Researcher: What is the target, and where does the binder sit?

Modeller: It is the bacterial phosphocarrier protein HPr, with a nanobody modelled against a helix and the neighbouring strand. All structures and changes in binding here are predicted rather than measured.

Researcher: The target sequence is: MLVEKFVIQNKTGLHARPASLFVKKASSFKCSIKIKKDETEVDAKSMLSVLTLGAGQGTTITITTDGEDEKEAMQELLNLLQEIKE

The starting nanobody is: QVQLQESGGGLVQAGGSLRLSCAASGSTSRIRFMGWYRQAPGKEREFVAGIRIQGGTNYADSVKGRFTISRDNAKNTVYLQMNSLKPEDTAVYYCAVSNRNILSGEKPSPSNADYWGQGTQVTVSS

Numbering is sequential along each chain, with no antibody scheme. Each step alters the parent, the best design so far. Substituted residues are the binder's; the partners they touch are the target's.

I begin with Q54T, N101A and S104K. In CDR2, Q54 touches F6 and V7. In CDR3, N101 hydrogen-bonds to Q75, N79 and Q82, and S104 to E4. Would recognition be impaired?

Modeller: Yes, severely, the prediction says. No reliable pose emerges, perhaps partly because alanine cannot make asparagine's side-chain hydrogen bonds.

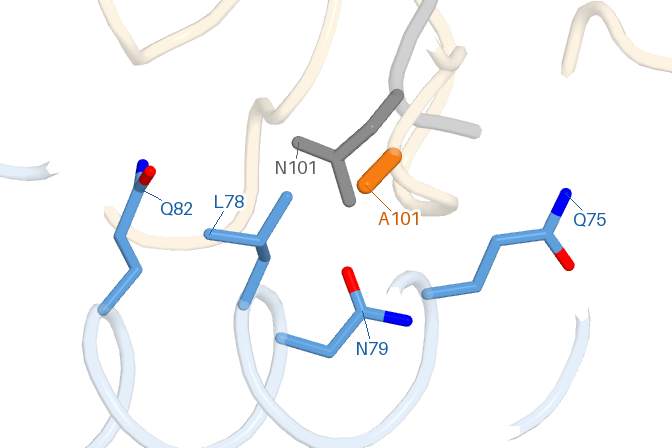
N101A, with the old side chain gray, the new one orange, and target Q75, L78, N79 and Q82 blue. Only one of the repeated predictions is pictured each time, with dashes for its possible hydrogen bonds; some don't hold up in repeat predictions, and the text doesn't count them.

Researcher: L103D and S104D replace CDR3 residues that both touch E4, with L103 also against M74. Do variant and parent bind about equally?

Modeller: No, predicted binding is far worse, with no settled pose. Two carboxylates probably repel target E4.

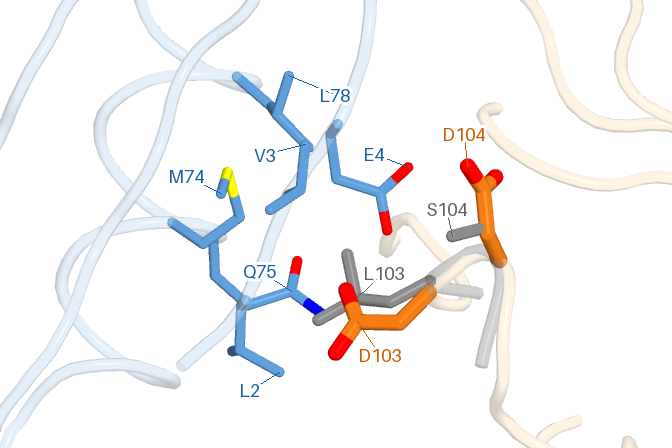
L103D and S104D laid onto the parent's pose, near target E4 and M74.

Researcher: How do I53Q, N101I and S104Y affect recognition? I53 in CDR2 rests on Q82, N101 bonds to the helix, and S104 to E4.

Modeller: Predicted recognition suffers greatly. Q53 only grazes Q82. I101 lies against L78 and N79, but it and Y104 keep only their backbone hydrogen bonds, a likely cost.

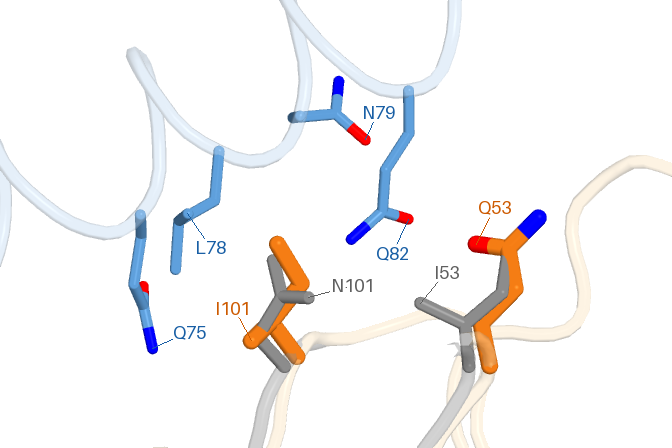
N101I and I53Q with target L78, N79 and Q82.

Researcher: Are N101R, L103S and S104M, changing contacts with the helix and E4, likely to be harmful?

Modeller: Yes, very harmful in the prediction, which finds no dependable pose. Arginine may crowd the helix, while serine gives up leucine's nonpolar surface.

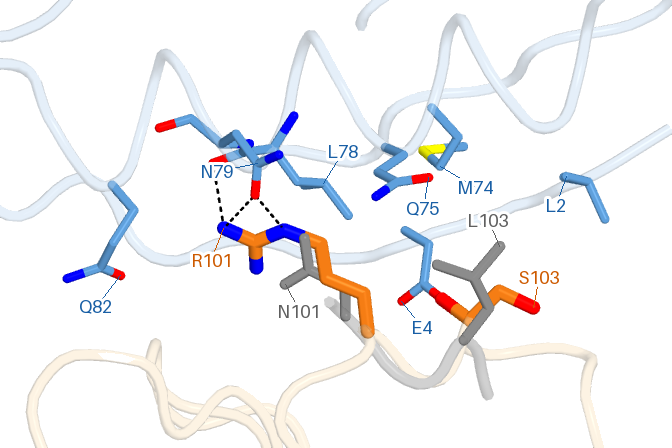
N101R and L103S with target E4, M74 and L78.

Researcher: R32 in CDR1 bonds to N79 and Q82 and pairs with E83; Q54 holds the strand, N101 the helix. Do R32N, Q54I and N101Q make a stronger binder?

Modeller: No, it is predicted to be weaker. Q101 keeps most helix contacts and I54 meets F6, L78 and Q82. However, the E83 salt bridge, the V7 backbone bond and binder I53's packing disappear, probably outweighing that.

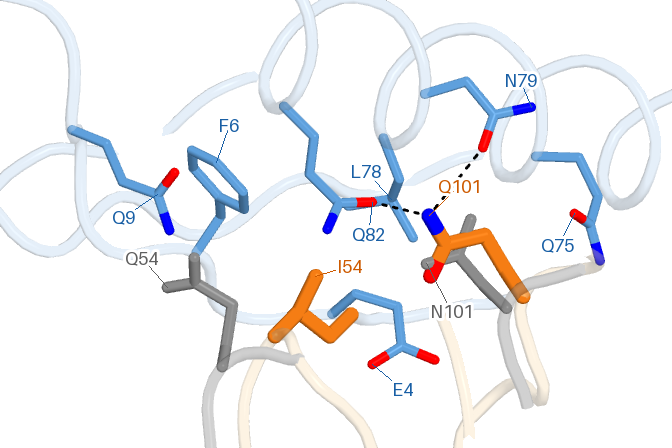
N101Q and Q54I with target F6, L78 and Q82.

Researcher: R32L, R100Y and S104P replace the partners of E83, Q75 and E4 respectively. Is it true that recognition would be impaired?

Modeller: True, heavily so as modelled, leaving the pose uncertain. Leucine cannot form a salt bridge and proline lacks a backbone NH; either could matter.

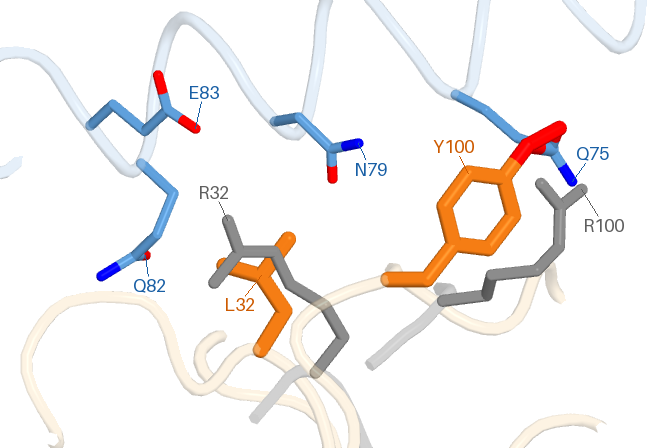
R32L and R100Y with target Q75, Q82 and E83.

Researcher: R32V, R100Y and L103G change contacts with E83, Q75 and M74. Is binding about equal to the parent's?

Modeller: No, it is computed to be far worse, without a trustworthy pose. Losing both positive charges and leucine's packing is a plausible cause.

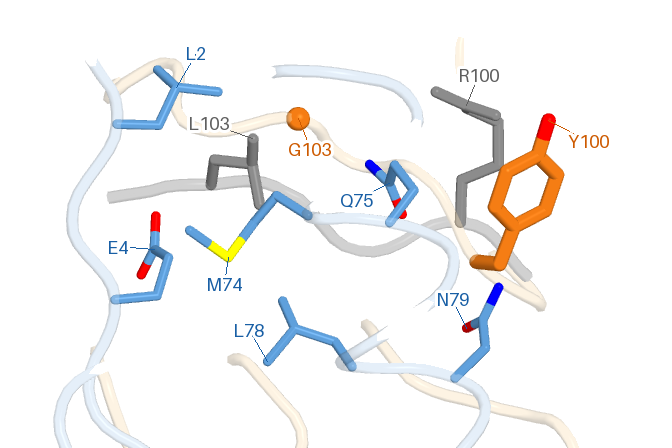
L103G and R100Y laid onto the parent's pose, near target M74 and Q75.

Researcher: What is the effect of I53L, R100N and S104Y? The old residues touch Q82, Q75 and E4.

Modeller: Predicted recognition suffers. L53 still meets Q82, but N100 hardly reaches Q75 and Y104 lacks serine's side-chain bond to E4. Those losses probably explain it.

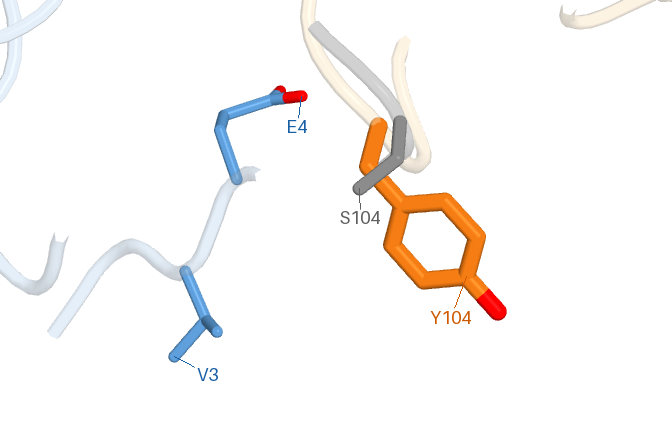
S104Y with target V3 and E4.

Researcher: Are N101H and L103R likely to harm binding? N101 bonds to the helix, and L103 lies against E4 and M74.

Modeller: Yes, the expected harm is large, and no clear pose forms. Histidine may not reproduce asparagine's bonds, and arginine may suit the nonpolar M74 contact poorly.

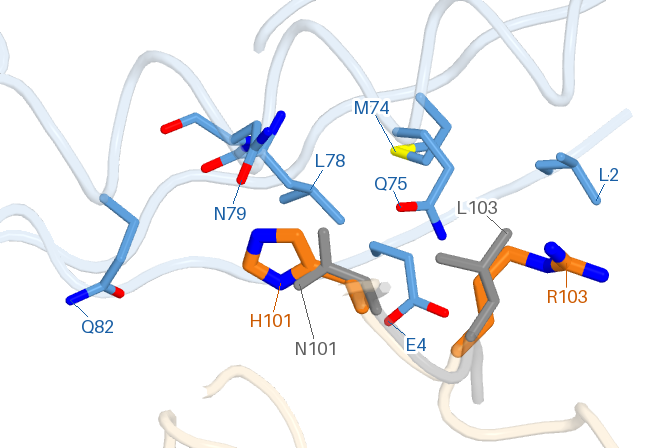
N101H and L103R with target E4, M74 and N79.

Researcher: Do F33Y, N101F and P110V give a stronger binder? N101 has its helix bonds, while F33 and P110 have no steady contact.

Modeller: Yes, predicted binding is stronger, and this becomes the parent. F101 keeps the backbone bond to Q75 and rests on L78 and N79, though binder R32 loses its Q82 hydrogen bond. Burying a ring may repay the lost bonds. Y33 and V110 still lack steady contacts but could contribute indirectly.

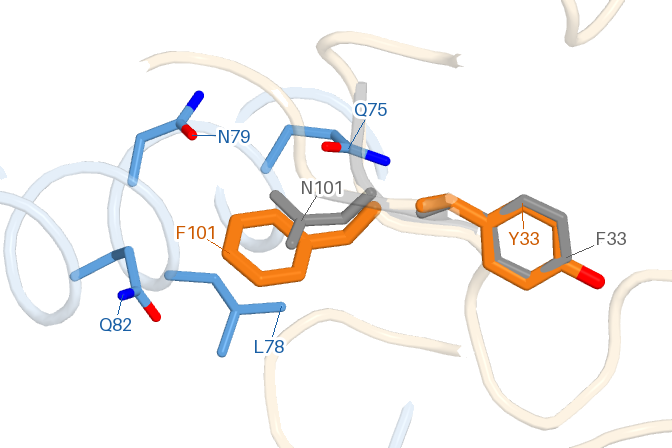
N101F and F33Y with target Q75, L78 and N79.

Researcher: R100Y, F101V and L103V alter packing against Q75, L78 and M74. Would they impair recognition?

Modeller: Yes, predicted recognition falls sharply, with no convincing pose. The valines may be too short to reach the helix.

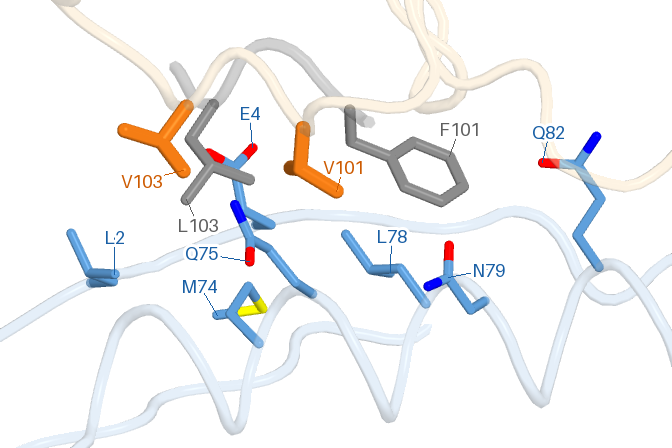
F101V and L103V with target M74, Q75 and L78.

Researcher: S98E, G105S and S109D replace CDR3 residues without lasting target contacts. Is binding about the same?

Modeller: No, it is predicted to be better, and all three carry forward. S105 brushes L2 and E4, and binder S104 gains a bond to V3's backbone. E98 and D109 make no steady contact. The loop may sit better, but no substitution is isolated.

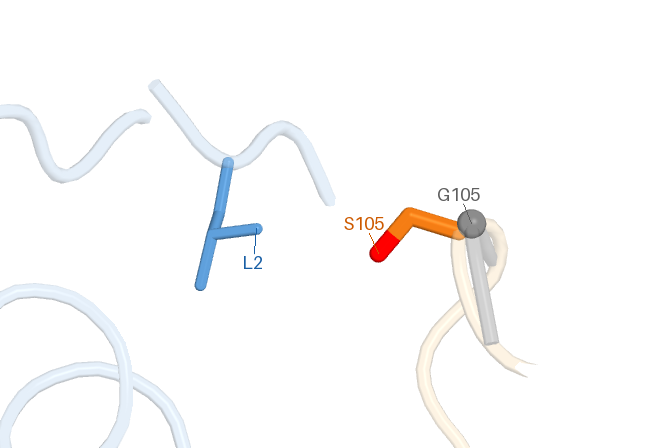
G105S with target L2.

Researcher: How does recognition respond to L103F, S104N and S105T? L103 touches E4 and M74, S104 bonds to V3 and E4, and S105 skims the strand.

Modeller: It is predicted to suffer. F103 spreads onto L2, K71 and Q75, and binder R52 pairs with E4. Yet N104 loses the side-chain bond to E4, while binder I53 and Q54 release Q82 and V7. The larger residues may shift CDR2.

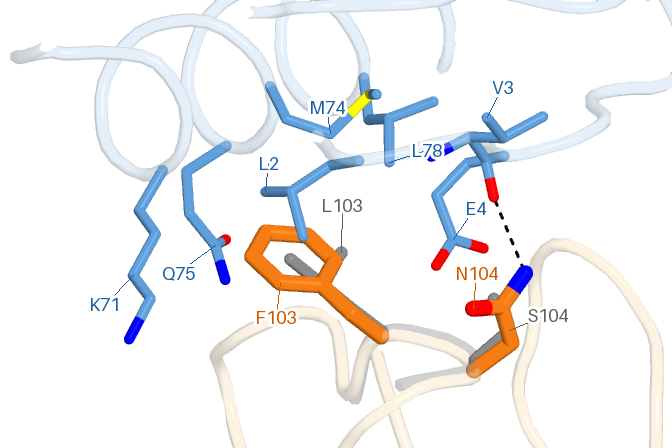
L103F and S104N with target L2, E4, K71 and M74.

Researcher: Are R32N, Q54M and R100T likely to hurt? R32 pairs with E83, Q54 bonds to V7, and R100 now just grazes Q75.

Modeller: Yes, modelled binding is far worse and the pose unresolved. Removing the salt bridge and the strand hydrogen bond together probably costs too much.

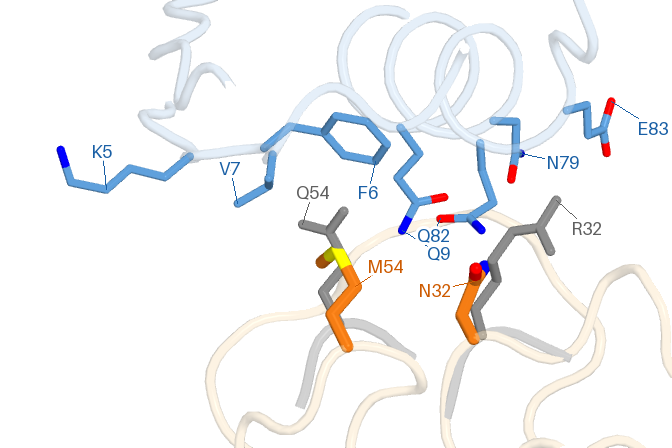
Q54M and R32N laid onto the parent's pose, near target F6, V7 and E83.

Researcher: Is binding stronger with S104W, S105Y and E106Q? The serines lie along the strand, and E106 forms a salt bridge with K71.

Modeller: No, it is predicted to be much weaker, with no reliable placement. Large rings probably crowd the strand, and glutamine removes the charge pairing.

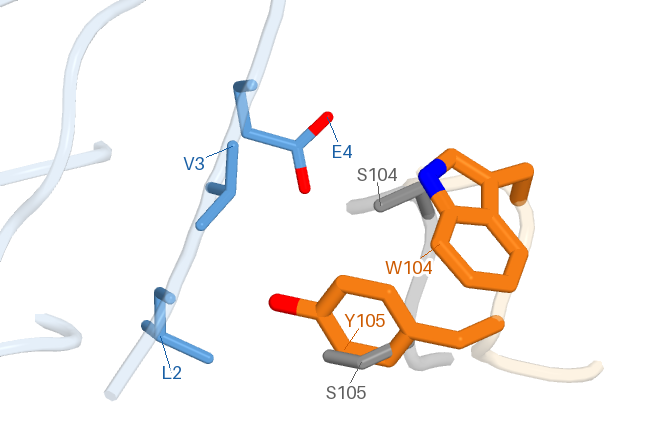
S105Y and S104W laid onto the parent's pose, near target L2, V3 and E4.

Researcher: N58D in CDR2 and I102P in CDR3 replace residues with no steady contact. Would recognition be impaired?

Modeller: No, it is predicted to improve, making this the parent. P102 scarcely meets E4, but binder F101 gains F6, and binder L103 trades M74 for L2 and K71. Proline may shape the loop favorably, although D58, still without steady contact, could share the credit.

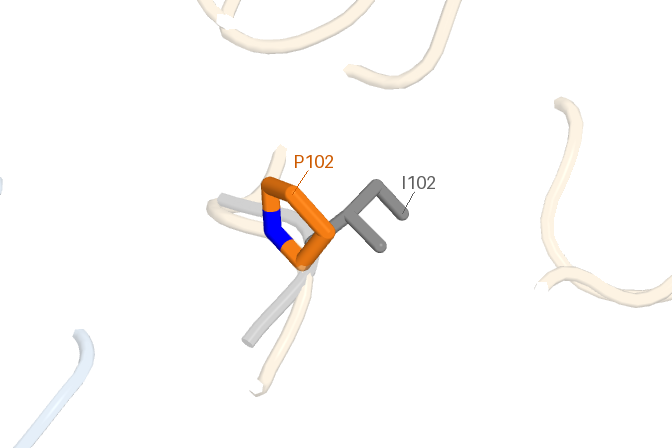
I102P, with no target residue close enough to draw.

Researcher: P102R and L103R replace that light E4 contact and the packing against L2 and K71. Do variant and parent bind about equally?

Modeller: No, computed binding is far worse, with no settled pose. The loop may lose rigidity, and target K71 may repel the added charge.

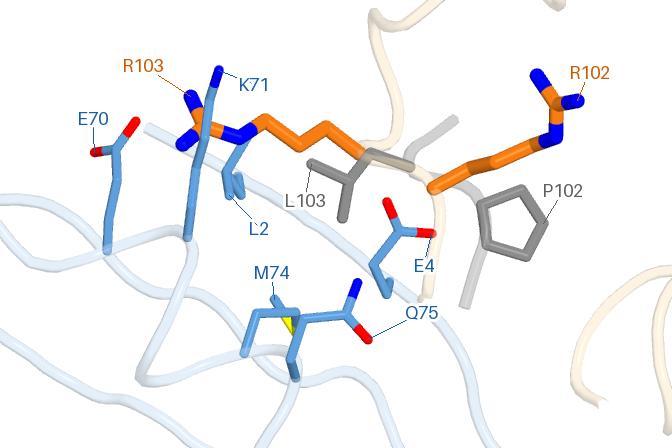
L103R and P102R laid onto the parent's pose, near target L2, E4 and K71.

Researcher: What do I53T and F101T do to recognition? I53 rests on Q82, and F101 on F6, L78, N79 and Q82.

Modeller: It suffers greatly in the prediction, and the pose is uncertain. Small, polar threonines probably leave that surface poorly covered.

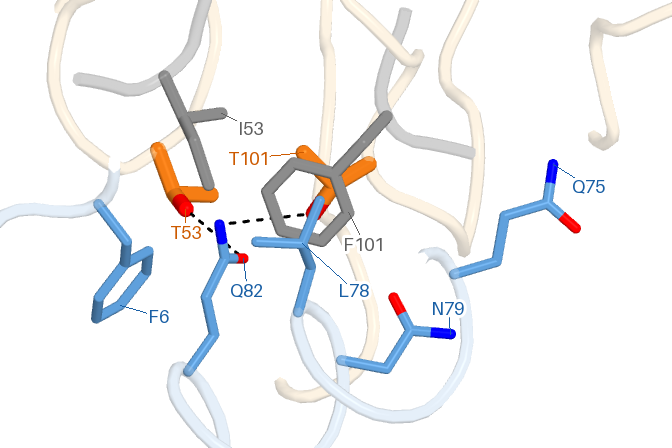
F101T and I53T with target F6, L78 and Q82.

Researcher: Are I53E, F101Y and L103Y likely to be harmful? They replace nonpolar side chains against Q82, L78 and L2.

Modeller: Yes, predicted binding is far worse, with no dependable pose. Burying a charge or extra hydroxyls may be costly, though the effects cannot be separated.

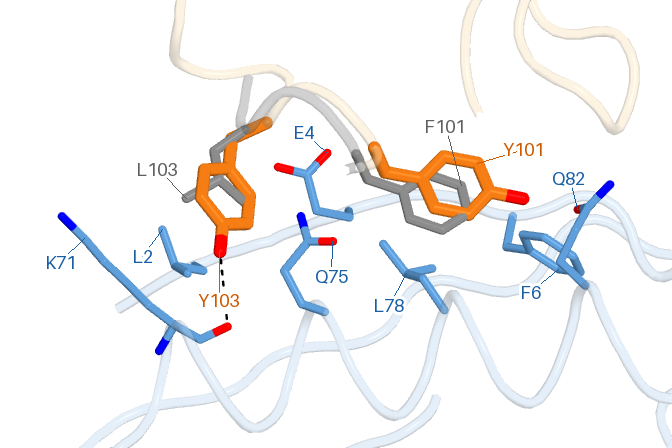
F101Y and L103Y with target L2, F6, K71 and L78.

Researcher: Which design is best overall?

Modeller: The one carrying F33Y, N58D, S98E, N101F, I102P, G105S, S109D and P110V. It is predicted to bind far better than the start, with a confidently modelled interface: QVQLQESGGGLVQAGGSLRLSCAASGSTSRIRYMGWYRQAPGKEREFVAGIRIQGGTDYADSVKGRFTISRDNAKNTVYLQMNSLKPEDTAVYYCAVENRFPLSSEKPDVSNADYWGQGTQVTVSS

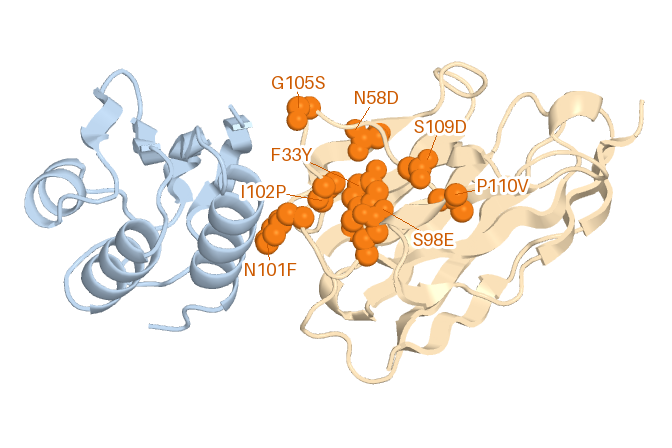
The whole final complex, with the target pale blue, the binder pale orange and substituted side chains as orange spheres.

Researcher: What does this target want from a binder?

Modeller: Substitutions come in groups, so each preference is an inference. The predictions favor a nonpolar centre on the binder: phenylalanine at 101 against target F6 and L78, leucine at 103 against L2 and K71, and isoleucine at 53 against Q82, with proline at 102 perhaps setting the loop.

Around it they favor polar partners: a small serine at 104 bonding to target V3 and E4, glutamine at 54 for V7's backbone, arginines at 30 and 32 for E83 and at 100 against Q75, and glutamate at 106 for K71. They disfavor shrinking or charging 101 and 103, adding bulk at 104, and giving up the salt bridges.